# Nanobody design against a Vitreoscilla DUF2513 protein

The target is a DUF2513 domain-containing protein from Vitreoscilla.

Target sequence: MKCDWNLIYAILLILEEKGSAALPSNQIKIEKFSTEQIHYHCQLLYEREFISGKKMSNGNEKYINIINMTWEGHEFLDSLRAEPI

Starting nanobody, numbered sequentially rather than by an antibody scheme: QVQLVETGGGLVQAGGSLRLSCAASGSTSDIRSVGWFRQAPGKEREFVATIMVSIGETYYADSVKGRFTISRDNGKNMVYLQMHSLKPEDTAIYYCAASPLFGATEEEEYDYWGQGTQVTVSS

The two are predicted to dock like this:
Amino acid sequence: MKCDWNLIYAILLILEEKGSAALPSNQIKIEKFSTEQIHYHCQLLYEREFISGKKMSNGNEKYINIINMTWEGHEFLDSLRAEPI
Amino acid sequence: QVQLVETGGGLVQAGGSLRLSCAASGSTSDIRSVGWFRQAPGKEREFVATIMVSIGETYYADSVKGRFTISRDNGKNMVYLQMHSLKPEDTAIYYCAASPLFGATEEEEYDYWGQGTQVTVSS
């Protein structure tokens, strides 16, 4: 499964807007992307230490219970926004 | 609105080189990919190359890999297509296009288009 930068960006925007409550990755819904794609990209973000959380299981479903975006995650999101002039 | 203006087209012999330029102006803050498409006579417009402007990642059509390089001028709203080892089959109108999506490679993903510049490769 390939990395889709549009999905990375959408996930980080959702995490920026969430409150202090944890957000399970399997509850994230983004138009045009499957739950499997969203989970894979959350795993990439977790492996890069852009998000913190815990890997979870609910029956046969695996997900990440996302606590927050890390400092590195915020800096990365800002770099995706920065527009060259 | 975003305006795109291509320059650098012309006539070149096979095996030669040419550099196309695309100047972007207007409200460019939402543009995430700038790319090149081309249309030969009697054919559909096809993807050539794209660059993700904030990240610097590039994608190429297989037919141009190793011969064409897309790049961006740091600090300017300019994107370049450097073409080497040109072949008669590269003859086409080349269009600059801009997309709000990262890594756009499909024509339908591009919202803004230039007028095009003719590249003619003679044998």

Every structure and binding outcome here is computed, and none comes from measurement.

## Design 1

Problem: The starting nanobody is the first baseline and has no reliable pose on the target, so its contacts are unknown. Is a gain, a loss or no change predicted from p.Leu101Met in CDR3?

Solution: Essentially no change, and the baseline stays. One hydrophobic side chain replaces another of similar size, and the pose remains uncertain.

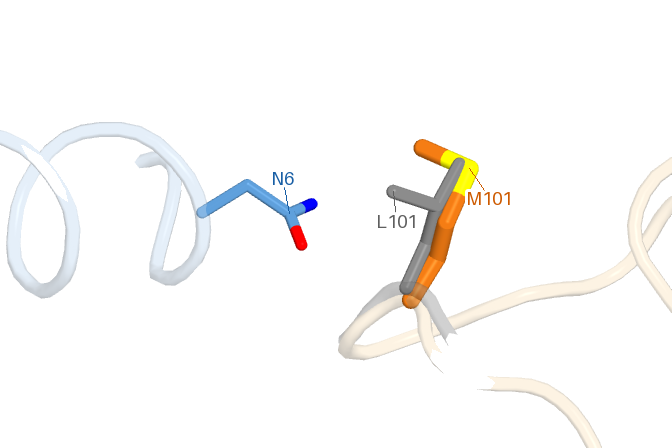
The p.Leu101Met swap near target Asn6, with the old side chain gray, the new one orange and the target blue. Dashes in these pictures mark polar contacts in a single prediction; the text goes by what most predictions agree on, which may be fewer bonds.

## Design 2

Problem: Arg32 in CDR1 has no established partner. After p.Arg32Ser, how well is the nanobody expected to bind?

Solution: Probably less well than before, so arginine stays. Its length or charge may matter, but no dependable pose shows how.

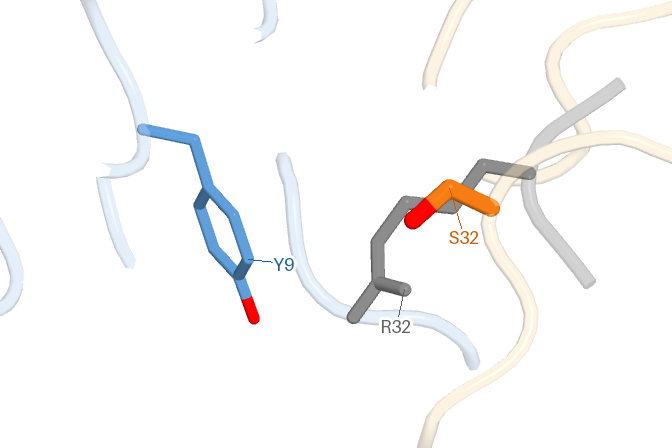
The p.Arg32Ser swap near target Tyr9.

## Design 3

Problem: The contacts of Met52 in CDR2 are also unknown. Is the p.Met52Gln variant predicted to bind worse?

Solution: Yes, worse, and the swap is dropped. The pose is still unresolved, though a polar amide may suit this position less than methionine's nonpolar chain.

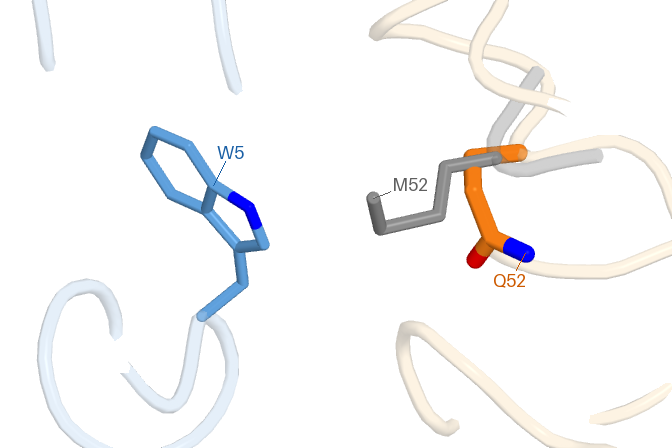
The p.Met52Gln swap near target Trp5.

## Design 4

Problem: The swap p.Met52Phe puts an aromatic ring at the same unplaced CDR2 position. Does it improve complementarity with the target?

Solution: No, predicted binding worsens, again without a trustworthy pose. Methionine stays. Since glutamine also loses, the position may need a chain that is both nonpolar and flexible.

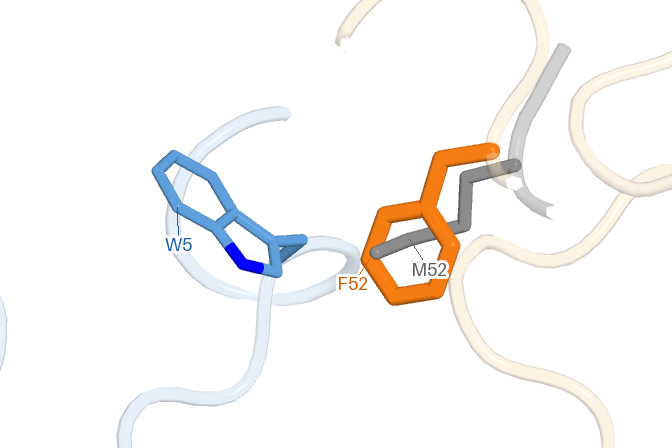
The p.Met52Phe swap near target Trp5.

## Design 5

Problem: With p.Arg32Ile, a branched hydrophobic residue replaces the CDR1 arginine, whose partners are undefined. Does the nanobody become less sticky toward the target?

Solution: Yes, it is predicted to be less sticky, and the swap is discarded. No contacts can be assigned, but hydrophobic bulk seems no substitute for arginine.

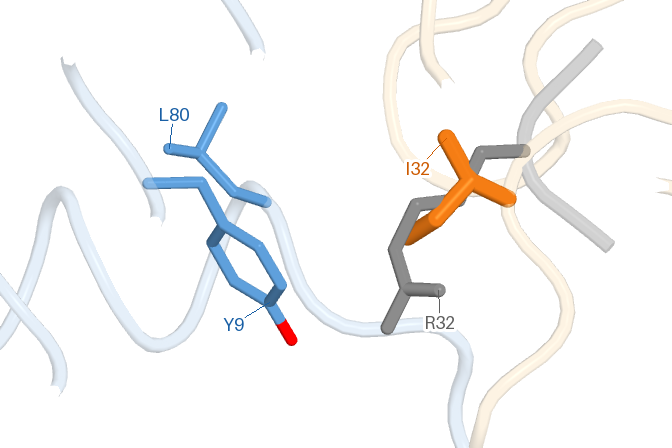
The p.Arg32Ile swap near target Tyr9 and Leu80.

## Design 6

Problem: Phe102 in CDR3 has no settled place on the target. Gain, loss or no change from p.Phe102Asn?

Solution: A predicted loss, so phenylalanine stays. The variant cannot be placed reliably either, but a small amide plausibly offers less packing surface than the ring.

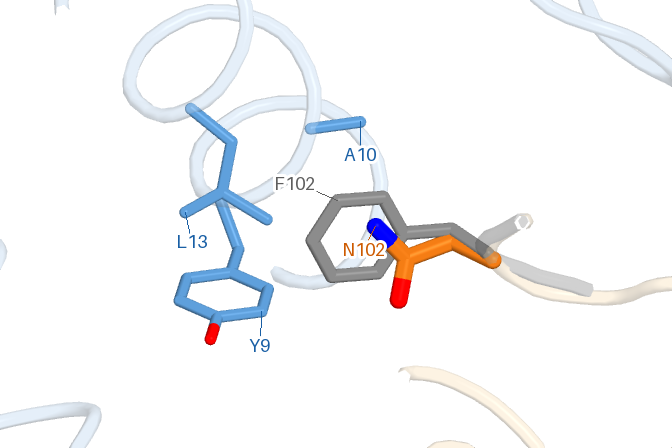
The p.Phe102Asn swap near target Tyr9, Ala10 and Leu13, with the old binder laid onto the new pose.

## Design 7

Problem: Ser29 in CDR1 has no known contacts. After p.Ser29Arg, how well is the nanobody expected to bind?

Solution: Probably about as well as before, and the baseline holds. Arginine only grazes target Glu83, apparently too lightly to profit from the opposite charges.

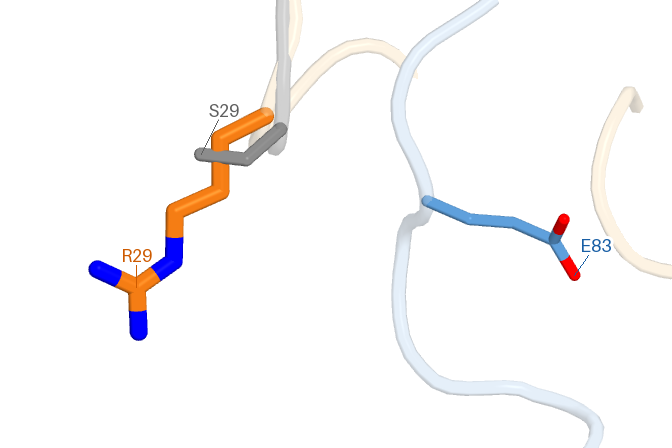
The p.Ser29Arg swap near target Glu83.

## Design 8

Problem: The swap p.Val53Ala shrinks a CDR2 residue whose contacts are undetermined. Is this variant going to bind worse?

Solution: No, about equally in the prediction, and valine stays. The pose is too uncertain to explain why the lost bulk matters so little.

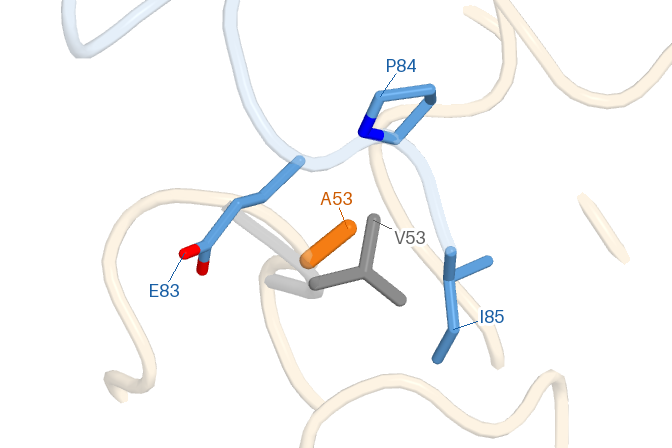
The p.Val53Ala swap near target Glu83, Pro84 and Ile85.

## Design 9

Problem: Does p.Ser29Lys, replacing the still unplaced CDR1 serine, improve complementarity?

Solution: No, predicted binding is about unchanged, and serine stays. Lysine merely brushes target Pro84. As with arginine, a long positive side chain seems to find no firm partner here.

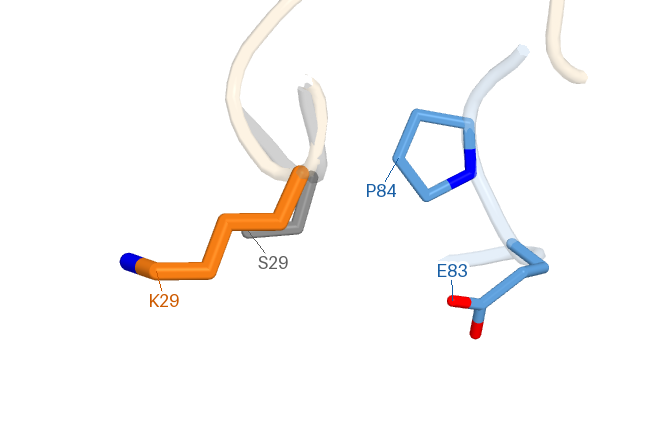
The p.Ser29Lys swap near target Glu83 and Pro84.

## Design 10

Problem: The swap p.Arg32Gly removes a CDR1 side chain whose contacts remain unknown. Does the nanobody become less sticky?

Solution: Yes, less sticky by prediction, with no clear pose. Arginine stays. Serine, isoleucine and glycine all fall short, suggesting that its reach, charge or hydrogen bonding matters.

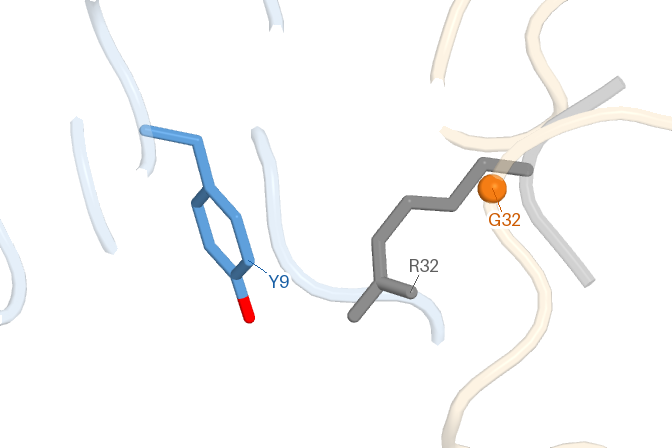
The p.Arg32Gly swap near target Tyr9.

## Design 11

Problem: Ser54 in CDR2 has no assignable partner. Gain, loss or no change from p.Ser54Lys?

Solution: A large predicted gain, and this design becomes the baseline. The nanobody now has a defined pose, in which Lys54 rests against target Leu80 and Ile85 and hydrogen-bonds to the backbone of target Ala82. Lysine probably fits because its long hydrocarbon stem can lie along nonpolar residues while its amine reaches a backbone carbonyl.

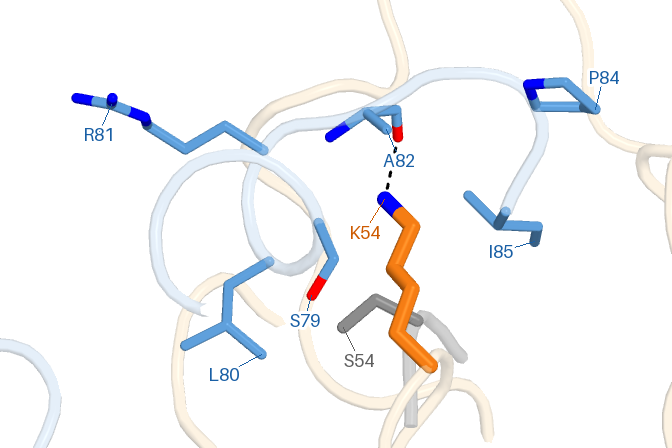
The p.Ser54Lys swap near target Leu80, Ala82, Pro84 and Ile85.

## Design 12

Problem: Thr28 in CDR1 lies against target Ile85, and its backbone hydrogen-bonds to target Glu83. After p.Thr28Lys, how well is the nanobody expected to bind?

Solution: Probably far less well than before, so threonine stays. The nanobody no longer settles into a reliable pose. A compact residue may fit beside the end of the target chain where a long, charged one cannot.

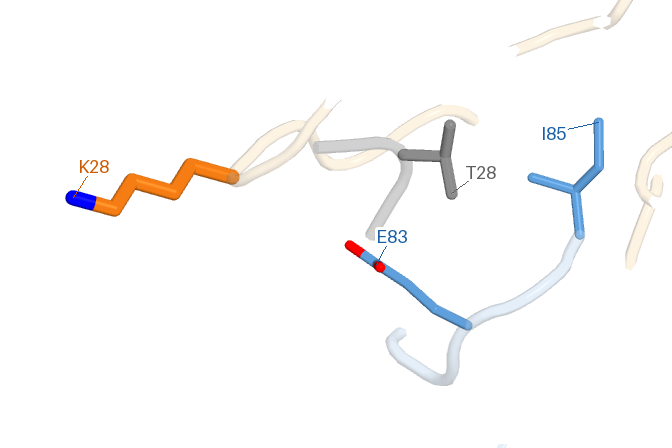
The p.Thr28Lys swap near target Glu83 and Ile85, with the variant laid onto the earlier design's pose.

## Design 13

Problem: Glu57 in CDR2 only skims target Trp5. Is the p.Glu57Asp variant predicted to bind worse?

Solution: No, about equally, and the baseline stands. Aspartate skims the same residue, while binder Ile31 gains contact with target Ile85. Shortening the acid probably matters little because its contact is marginal.

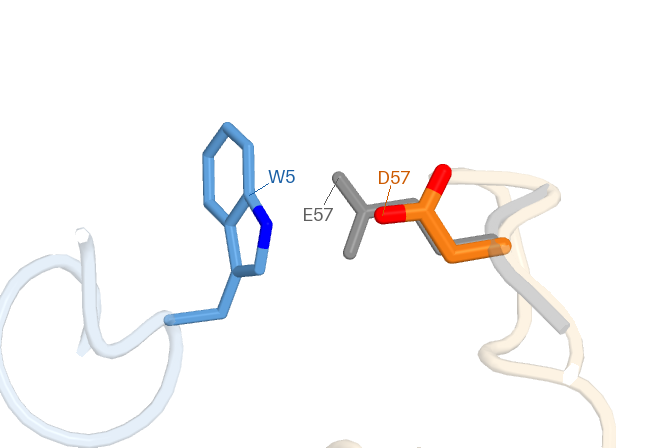
The p.Glu57Asp swap near target Trp5.

## Design 14

Problem: Ser27 in CDR1 makes glancing contact with target Glu83. Does p.Ser27Thr improve complementarity?

Solution: No, modelled binding worsens, and serine stays. Threonine touches target Glu83 just as lightly, so the contacts do not explain the loss.

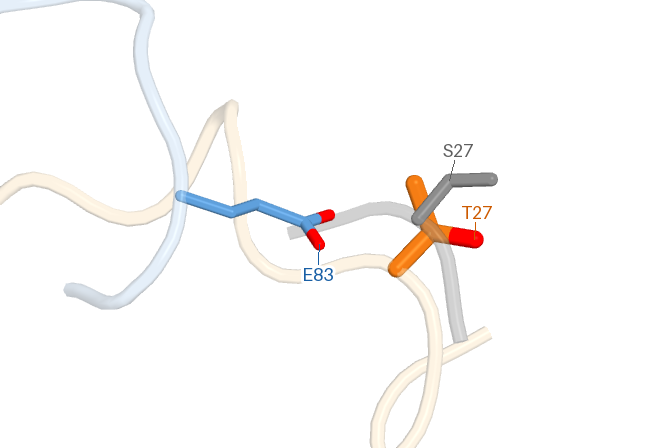
The p.Ser27Thr swap near target Glu83.

## Design 15

Problem: Ile55 in CDR2 sits against target Trp5 and Leu80. With p.Ile55Leu, does the nanobody become less sticky?

Solution: No, it is predicted to become stickier, and Leu55 joins Lys54 in the baseline. Leucine keeps those partners and also reaches target Phe76. Binder Lys54 adds packing against target Ala82 and a hydrogen bond to the backbone of target Pro84, while binder Leu101 meets target Asn6. Branching farther from the backbone probably lets leucine fit this hydrophobic patch more snugly.

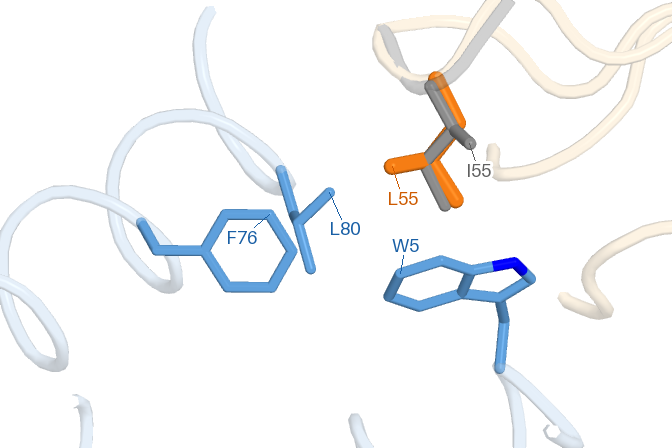
The p.Ile55Leu swap near target Trp5, Phe76 and Leu80.

## Design 16

Problem: Lys54 in CDR2 now contacts target Leu80, Ala82 and Ile85 and hydrogen-bonds to the target backbone at Ala82 and Pro84. Gain, loss or no change from p.Lys54Ser?

Solution: A large predicted loss, even with Leu55 present, so lysine stays. Serine scarcely reaches target Ser79 and Leu80. Binder Thr28 and Ser29 lose their backbone hydrogen bonds to target Glu83, and Ser29 loses its packing there too. Lysine thus seems to help hold CDR1 against the target.

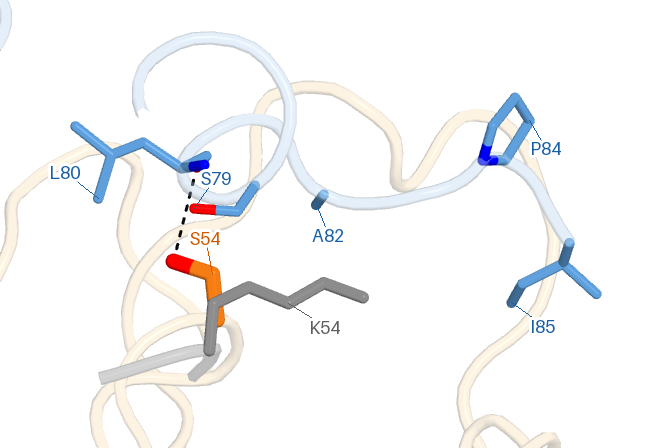
The p.Lys54Ser swap near target Ser79, Leu80, Ala82, Pro84 and Ile85.

## Design 17

Problem: Binder Lys54 spans the target from Leu80 to Ile85, bonding to its backbone. After p.Lys54Tyr, how well is the nanobody expected to bind?

Solution: Probably far less well than before, and lysine is kept. Tyrosine lies along target Leu80 through Pro84 and retains the Ala82 hydrogen bond, while binder Arg32 gains one to the backbone of target Leu80. However, position 54 loses its bond to target Pro84 and its packing against Ile85, and CDR1 loses the same links to target Glu83 as with serine. Bulk apparently cannot replace lysine's flexible stem and charged tip.

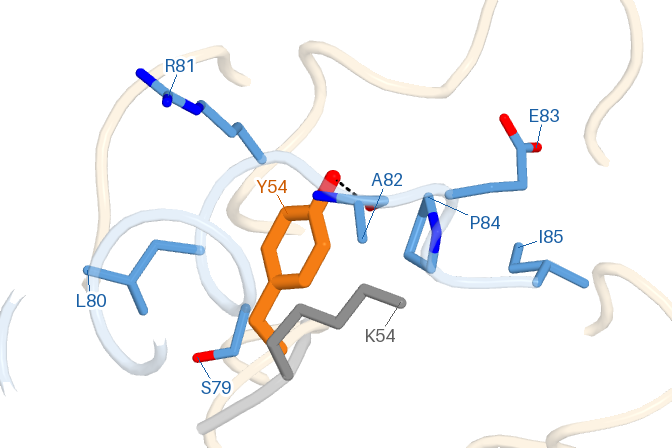
The p.Lys54Tyr swap near target Ser79 through Ile85.

## Design 18

Problem: Glu106 in CDR3 makes no lasting contact with the target. Is the p.Glu106Asp variant predicted to bind worse?

Solution: No, about equally, and the baseline stays. Aspartate also finds no steady partner, which likely explains why this conservative swap has little effect.

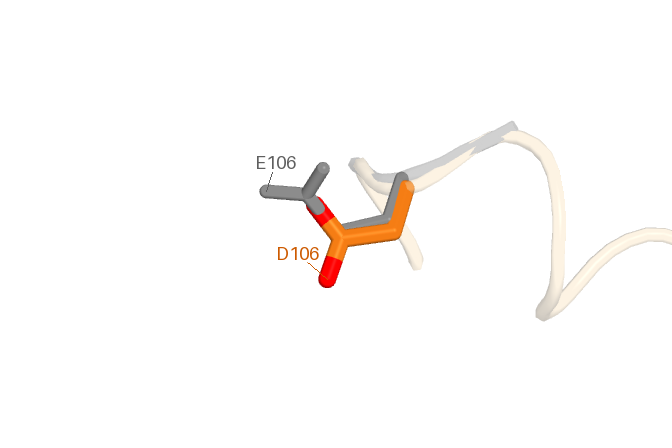
The p.Glu106Asp swap, with no target residue close enough to draw.

## What the predictions favor

The best design is p.Ser54Lys + p.Ile55Leu. It is predicted to bind far better than the starting nanobody, and its interface is modelled with moderate confidence.

Final sequence: QVQLVETGGGLVQAGGSLRLSCAASGSTSDIRSVGWFRQAPGKEREFVATIMVKLGETYYADSVKGRFTISRDNGKNMVYLQMHSLKPEDTAIYYCAASPLFGATEEEEYDYWGQGTQVTVSS

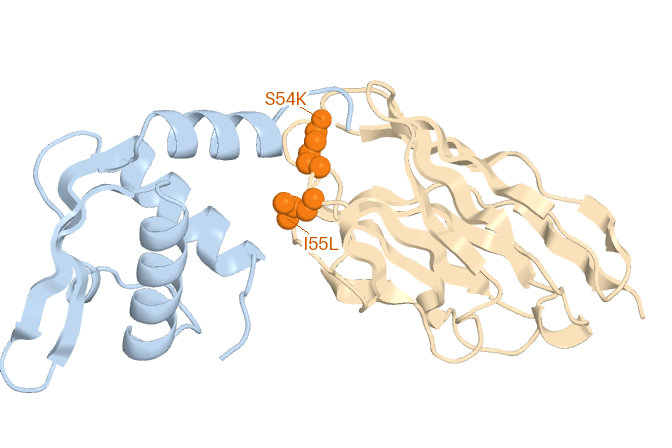
The final complex, with the target pale blue, the binder pale orange and the changed side chains, Lys54 and Leu55, as orange spheres.

The predictions favor a binder that covers the target's helical surface around Trp5, Tyr9, Phe76 and Leu80 while holding the loop from Ala82 to Ile85. In CDR2, they favor lysine at 54, which combines nonpolar packing with hydrogen bonds to that loop's backbone. Leucine at 55 suits the hydrophobic patch, and flexible methionine at 52 lies against target Trp5.

In CDR1, compact Thr28 and Ser29 hold target Glu83 through their backbones, and Arg32 both hydrogen-bonds to and rests against target Tyr9. In CDR3, aromatic Phe102 covers target Trp5, Asn6, Tyr9 and Leu80. Framework Arg72 and Asn77 bond to the backbone of target Ile85, though no swap tests them.

The predictions weigh most heavily against serine or tyrosine at binder position 54 and lysine at 28. They also disfavor threonine at 27 and, on the less certain evidence of designs without a reliable pose, the tested replacements of Arg32, Met52 and Phe102. Added positive charge or bulk is not favored in itself: lysine helps at 54, where both its stem and its tip appear to find partners.